# Designing a minibinder for rRNA adenine N(6)-methyltransferase

The target, rRNA adenine N(6)-methyltransferase: MCFMVQREVADRLTAECGTRKYGRLTVNVAMTMQVEAVFDVPPTAFSPPPEVQSSMIYMQPKQLEEPDTVTAFAFSELVRLAFGNRRKTLKNSLAGLIDETNFLETGIDANLRAQNLSPENYMRLAHNSVLHNPRAREIFSNIR

The starting minibinder: SDEEEELDEEIVELMKKVLRKFQRELKKEEEEGGDEESAKSRRYNKAVMLYLELMIKQFEAAMQ

Backbone model:
Amino acid sequence: MCFMVQREVADRLTAECGTRKYGRLTVNVAMTMQVEAVFDVPPTAFSPPPEVQSSMIYMQPKQLEEPDTVTAFAFSELVRLAFGNRRKTLKNSLAGLIDETNFLETGIDANLRAQNLSPENYMRLAHNSVLHNPRAREIFSNIR
Amino acid sequence: SDEEEELDEEIVELMKKVLRKFQRELKKEEEEGGDEESAKSRRYNKAVMLYLELMIKQFEAAMQ
């Protein structure tokens, strides 16, 4: 699938972990989609021309191993909490859903901040939280 | 930031376009499919659509 977007949107979708443009969008999209910036388009290629640079992006679905509703909701909630409190460590921002055992089992440093955790590691943390925390499973199972 | 809020709105609209494209592709596969590989692809596409719907809801809630 190809889309024309503002250059800034393309930069956020393709941003690397730990960089300024890496954010909630980057992580949420990267779980389900592979995104590549293909080429930039000058404003003069449009009528009327937009005020900002445009970029063509290519998006395709990733192969998900055993996708399920509970894990999808857990991932979504972890990302929301982490990026909602970007200045806090993951230990503090995810308190109440993720505990020390979850961090130990995944090998994820609890002192990282939201922008320092990769999308793959957010998913690993989500899977672990559903598998090993009965309270988290109860919370996420109430999607219905 | 006002710039981040405007980008968030454009991002939500992009994700809705992606979702609509998936819905059309899923419908097209149902018309052509009937083998096991097509059935696995449809289940996979439905899972991707769920993840996108949850993401869109999350962004819309954050903009409120």

All structures and binding outcomes below came from computation, and none was measured.

## Helix 2 near target Asn28

The first candidate, E4D+E25F+F59I, was predicted to be harmless but no help. It shortened an acid and added an aromatic ring on binder helix 1, and removed a ring from helix 2. Like the starting design, it could not be placed reliably on the target, so the starting design remained the template.

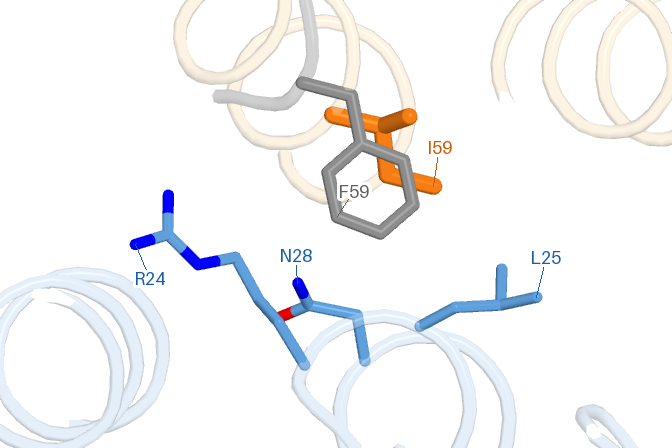
F59I near target Arg24, Leu25 and Asn28, with the old side chain gray, the new one orange and the target's residues blue. These views use one predicted model apiece and draw its polar contacts as dashes; the description keeps to bonds found in a majority of the models.

K46R+Y51N+F59Y made the modelled interaction much stronger and became the template. The binder now had a defined placement, in which its Asn51 lay against target Met31 and Thr32 and hydrogen-bonded to Thr32 and the backbone of Asn28. Binder Tyr59 only grazed target Leu25, and Arg46 had no lasting partner. Removing a bulky ring from position 51 may have let helix 2 settle, although that mutation was not tested alone.

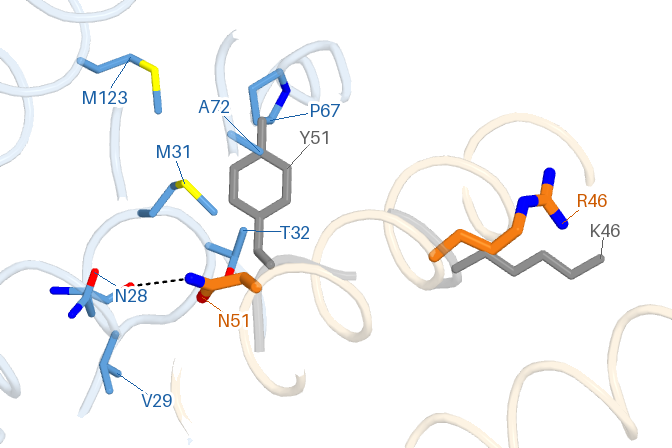
Y51N and K46R, with target Asn28, Met31, Thr32 and Pro67.

## The two helices and the target's strands

I11K+V18I+Y59R was strongly disfavored by the calculation, and the binder lost its defined placement. In the template, binder Ile11 rested on target Val9 and Leu25, and Val18 on target Phe3 and Met59. Pushing a charged lysine into the first of these nonpolar patches probably cost more than enlarging Val18 or replacing the lightly engaged Tyr59.

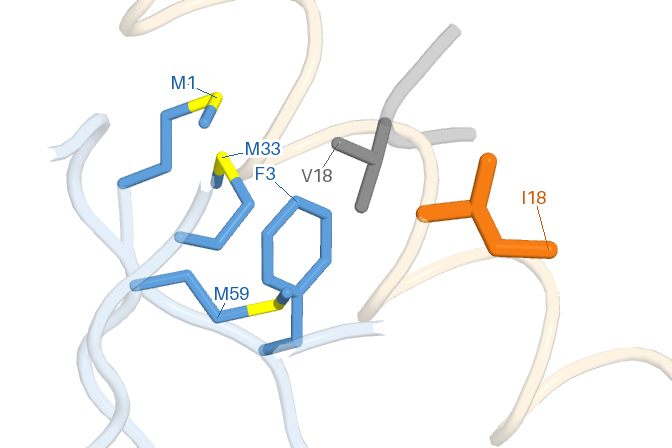
V18I, with the candidate laid onto the template's pose beside target Met1, Phe3, Met33 and Met59.

With L7R+L14I+K21Q+Y44W, the modelled interaction became far weaker, and no dependable complex emerged. Each mutation disturbed a contact. Binder Leu7 had touched target Glu8 and Val9, Leu14 had covered Phe3 and Val5, and Lys21 had leaned on Met1. Binder Tyr44 had lain along the target loop around Lys62, hydrogen-bonding to the backbone of Thr32 and Lys62. The damage could not be assigned to one position.

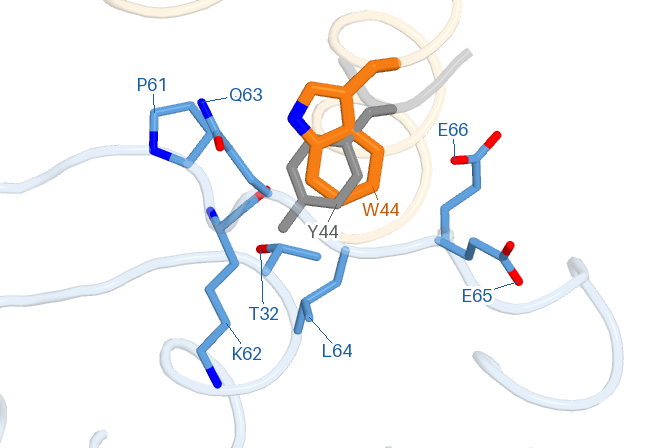
Y44W beside target Thr32 and the stretch from Pro61 to Glu66.

F22M+V48H+L50E was computed to be highly unfavorable, again leaving the binder's position uncertain. Binder Phe22 had contacted target Met1, Met33 and Pro61, Val48 had sat on target Thr32 and Met33, and Leu50 had met target Thr69. Histidine and glutamate give up favorable interactions with water when buried, which plausibly made them poor replacements on the nonpolar face of helix 2.

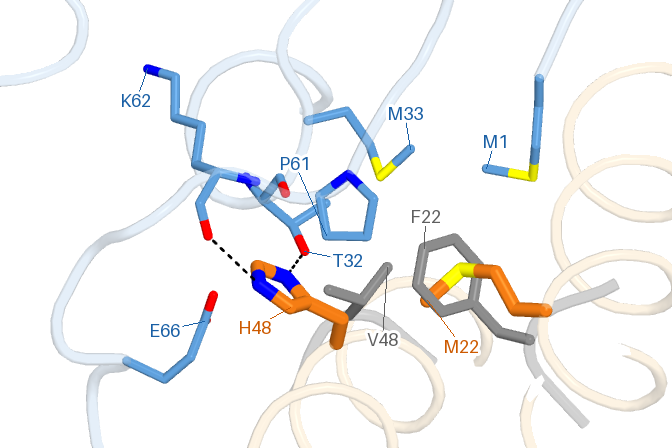
V48H and F22M near target Met1, Thr32, Met33 and Pro61.

E10L+Y44D+N51D was predicted to be very harmful, and the model could no longer settle on a placement. Leucine could not make binder Glu10's hydrogen bonds to target Gln6, and aspartate lacked Tyr44's broad ring. At binder position 51, a charged aspartate could not donate a hydrogen bond to the target's Asn28 backbone as asparagine could, and it may have been costly to bury.

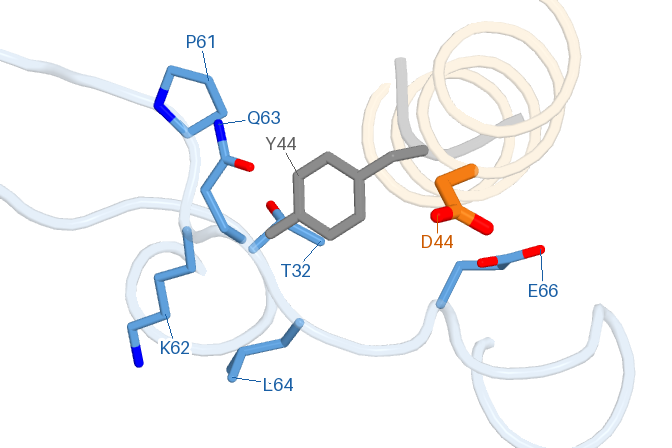
Y44D, with the candidate laid onto the template's pose near target Thr32, Lys62, Leu64 and Glu66.

E10Q+V18Y+R43N was far inferior by the score, and the binder shifted on the target. Binder Tyr18 reached target Met1 and Met33 as well as Phe3 and Met59, but its bulk may have forced the move. Binder Asn43 lost arginine's salt bridge to target Glu66, and Gln10 touched target Val9 without bonding to Gln6. A new salt bridge from binder Asp8 to target Arg12 did not rescue the candidate.

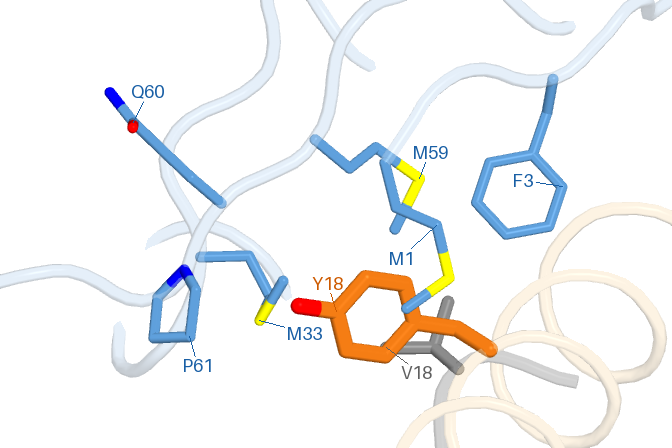
V18Y among target Met1, Phe3, Met33 and Met59.

## The rim and the target's helices

L7W+A47V+N51S made the modelled interaction weaker. Binder Trp7 merely brushed target Arg12, giving up leucine's contacts with Glu8 and Val9, while binder Val47 met target Pro67. Binder Ser51 kept a hydrogen bond to target Thr32 but lost the one to the Asn28 backbone. Serine may have left this site underfilled, and the salt bridge from binder Arg43 also disappeared.

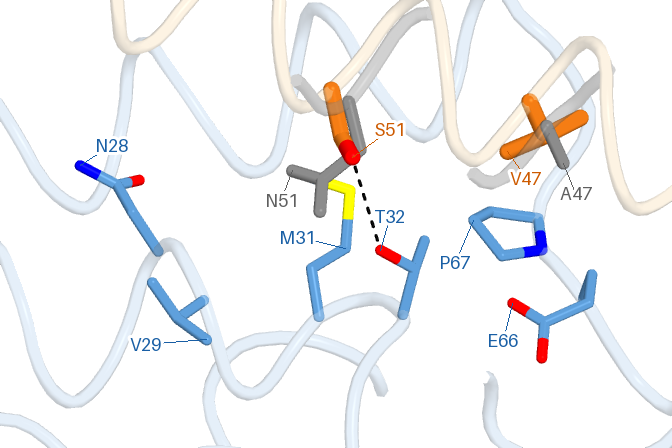
N51S and A47V near target Asn28, Met31, Thr32 and Pro67.

The calculation disfavored E10D+F22L+L54K. Binder Asp10 still hydrogen-bonded to the side chain of target Gln6 but no longer to its backbone, and binder Leu22 retained only target Met1. Binder Lys54 barely reached target Ala72, Phe73 and Ser76, where leucine had rested against the latter two. A charged side chain was probably a poor partner for this largely nonpolar patch.

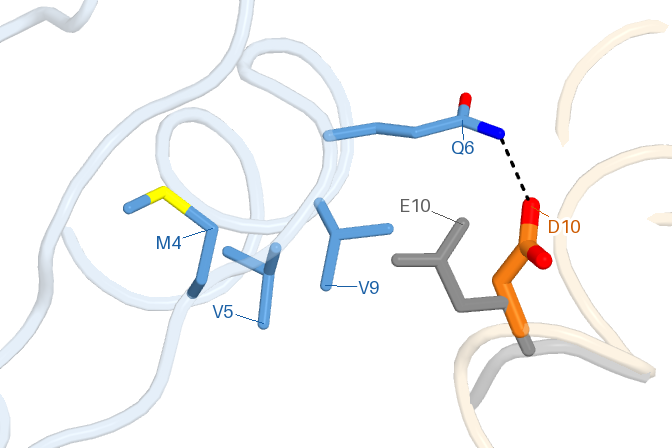
E10D beside target Val5, Gln6 and Val9.

E10K+F22G+L54F+Q58H was computed to be unfavorable. Binder Lys10 kept a hydrogen bond to target Gln6, Phe54 met target Ala72 and Phe73, and His58 exchanged glutamine's hydrogen bonds to target Ser76 for one to Glu77. Binder Gly22, however, made no lasting contact. Glycine uncovered a hydrophobic patch and tends to destabilize helices, so it may have outweighed any gains.

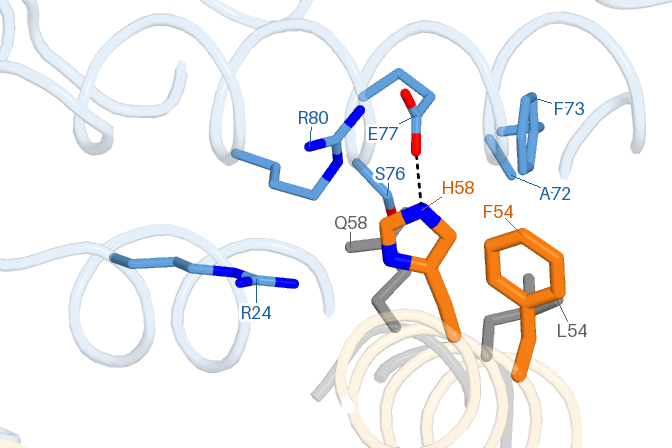
Q58H and L54F, with the template laid onto the new pose near target Phe73, Ser76, Glu77 and Arg80.

F22L+V48I+K57R was predicted to be harmful, conservative as the mutations were. Binder Leu22 only skimmed target Pro61, and Ile48 kept target Thr32 but lost Met33. Binder Arg57 no longer sat near the like charge of target Arg144, yet Arg43 lost its salt bridge and Tyr44 some of its contacts. Small changes of shape at positions 22 and 48 may together have loosened the fit.

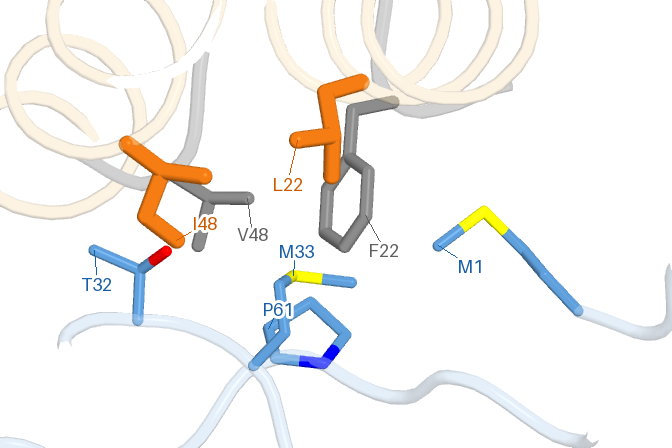
V48I and F22L near target Met1, Thr32, Met33 and Pro61.

S38T+L54I+A62D was superior by the score and replaced the template. Binder Asp62 formed a salt bridge with target Arg24, where alanine had contributed no steady contact. Binder Ile54 sat on target Ala72 and Phe73 instead of Phe73 and Ser76, Gln58 gained a hydrogen bond to target Glu77, and Thr38 stayed clear of the interface. The new charge pair and the repacking probably outweighed losses that included binder Arg43's salt bridge.

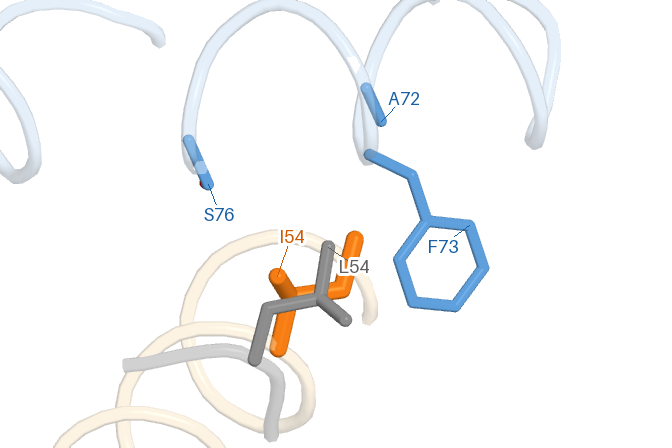
L54I against target Ala72, Phe73 and Ser76.

E4D+E10Q+L14V left the modelled interaction about as strong as before, and the template was kept. Binder Asp4 and the unchanged Asp8 both formed salt bridges with target Arg12. Meanwhile, binder Gln10 traded target Gln6 for Val9, and the smaller Val14 held target Phe3 but lost Val5. The electrostatic gains and the lost contacts may have cancelled.

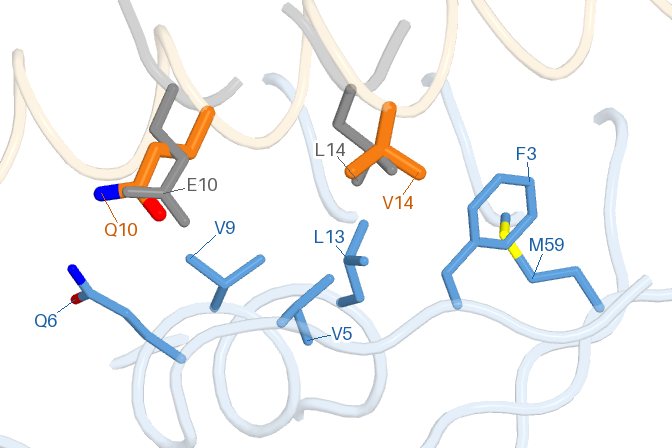
L14V and E10Q near target Phe3, Val5, Gln6 and Val9.

F22V+R43K+L52I+I54W was computed to be strongly unfavorable. Binder Val22 fell short of target Met1 and Pro61, and Ile52 lost leucine's contact with target Met33. Binder Trp54 met target Phe73 and Ser76, but its large ring may have displaced helix 2, since binder Asn51 lost its bond to the target's Asn28 backbone. A salt bridge from binder Lys43 to target Glu66 did not compensate.

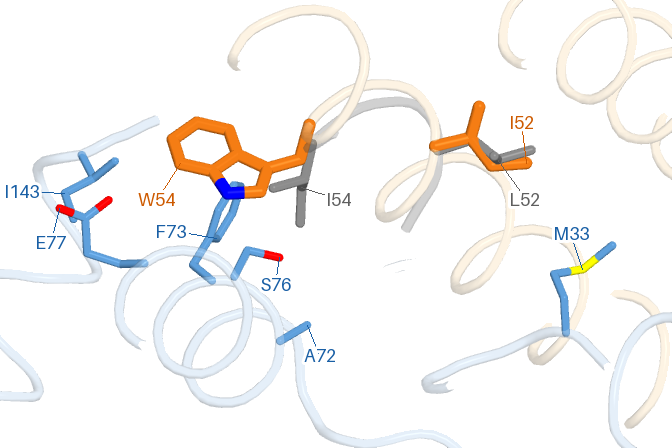
I54W and L52I, with target Met33, Ala72, Phe73 and Ser76.

## The surfaces around target Thr32 and Met1

E10Q+Y44E+N51L was favored by the calculation and became the template. Binder Leu51 gave up asparagine's hydrogen bonds and nestled among target Thr32, Ala72 and Met123, suggesting that a medium-sized nonpolar side chain suited this site. Binder Glu44 kept tyrosine's contact with target Gln63 but lost Leu64, so the ring was dispensable in this setting. Binder Gln10 moved to target Val9, and Asp8 paired with target Arg12.

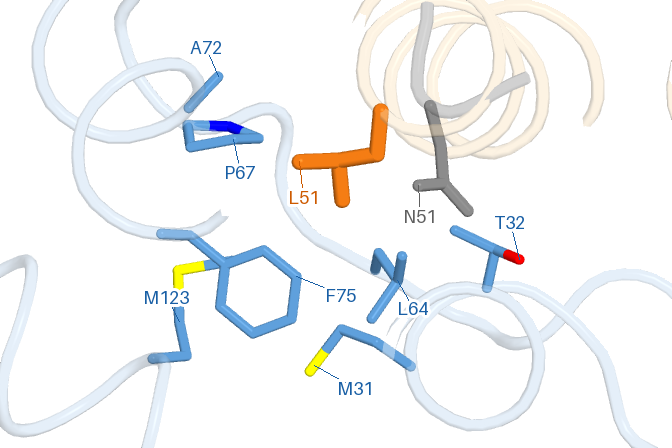
N51L among target Met31, Thr32, Ala72 and Met123.

K17E+K21R+L50M+D62P weakened the modelled interaction. Binder Glu17 and Arg21 both gained contact with target Phe3, while Met50 left target Ala72 for Glu66 and Pro67. Binder Pro62 abolished the salt bridge with target Arg24 and, lacking a backbone amide hydrogen, may also have frayed the end of helix 2. That offered a likely, though unisolated, explanation.

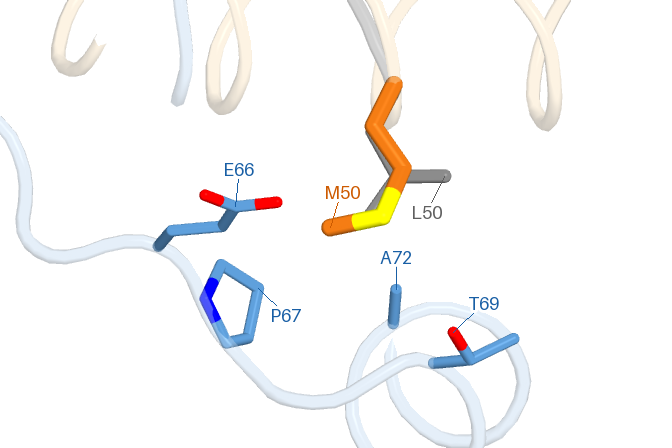
L50M near target Glu66, Pro67, Thr69 and Ala72.

K21I+F22L+E32M+L52I was predicted to be helpful and was carried forward as the template. Binder Ile21 covered target Phe3 as well as Met1, and Leu22 kept target Met1 and Pro61 while losing Met33. Binder Leu14 and Val18 both gained target Met59, Ile52 stayed on target Thr32, and Met32 made no lasting contact. Helix 1 seemed to fit the target's strands more closely. F22L and L52I had both appeared in disfavored candidates, a reminder that a combination's outcome need not apply to each member.

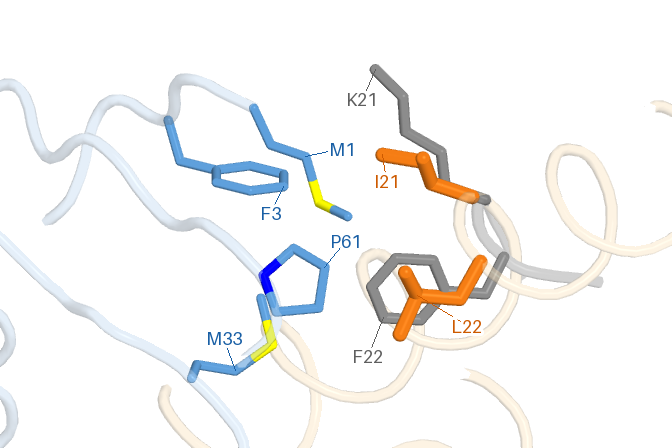
F22L and K21I against target Met1, Phe3, Met33 and Pro61.

M15A+R46G+I52Q was far inferior by the score. Binder Ala15 lost methionine's contacts with target Val29 and Met59, probably leaving a cavity. Binder Gln52 replaced a nonpolar contact with a hydrogen bond to target Thr32. Binder Gly46, like arginine, hardly met target Glu66, but it may have loosened helix 2, whose Glu44 and Val48 lost contacts with the target's loop.

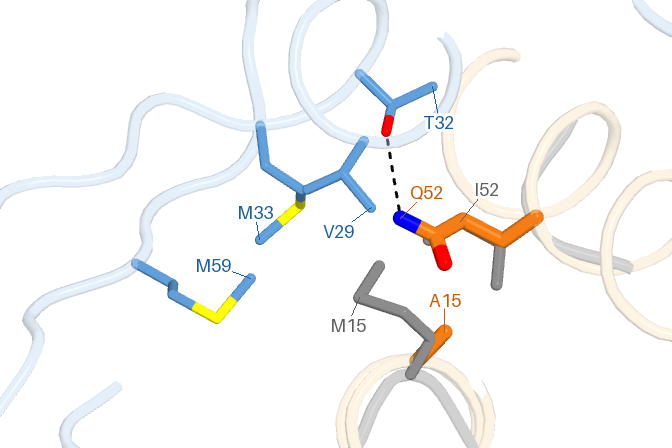
M15A and I52Q near target Val29, Thr32, Met33 and Met59.

## The whole interface

The best design was the template produced by K21I+F22L+E32M+L52I. It had a well-defined modelled interface and was predicted to bind far better than the starting design.

Its sequence: SDEEEELDEQIVELMKKVLRILQRELKKEEEMGGDEETAKSRRENRAVMLLIEIMIKQYEADMQ

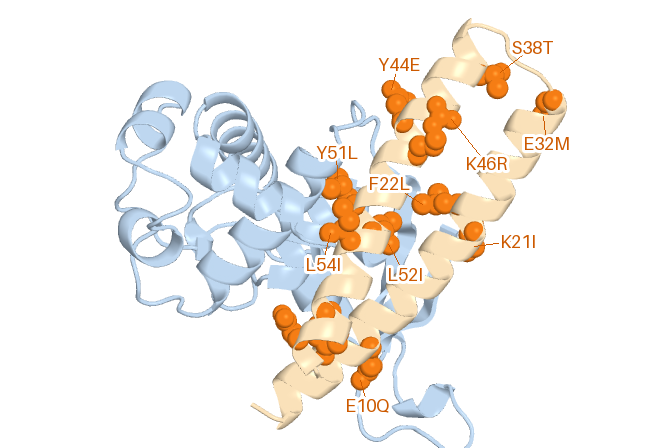
The final complex, with the target pale blue, the binder pale orange and the side chains that differ from the start as orange spheres.

The predictions favored two helices with a largely aliphatic binding face. On binder helix 1, Ile11 covered target Leu13 and Leu25, while Leu14, Met15, Val18, Ile21 and Leu22 spread over target Met1, Phe3, Val5, Val29, Met33, Met59 and Pro61. On helix 2, binder Val48, Leu51 and Ile52 surrounded target Thr32, Leu50 and Ile54 met target Ala72, and Met55 lay against target Leu25 and Asn28. Medium-sized nonpolar side chains suited these positions.

Polar groups were favored at the edges: binder Asp8 opposite target Arg12, Asp62 opposite target Arg24, and Gln58 hydrogen-bonding to target Arg24, Ser76 and Glu77.

Although mutations were always tested in combination, the predictions argued against charges at binder positions 11, 50, 51 and 54, polar residues at 48 and 52, large rings at 18, 51 and 54, very small side chains at 15 and 22, and glycine or proline in the helices. Above all, they favored closely fitted nonpolar packing, whose loss an extra salt bridge or hydrogen bond did not reliably offset.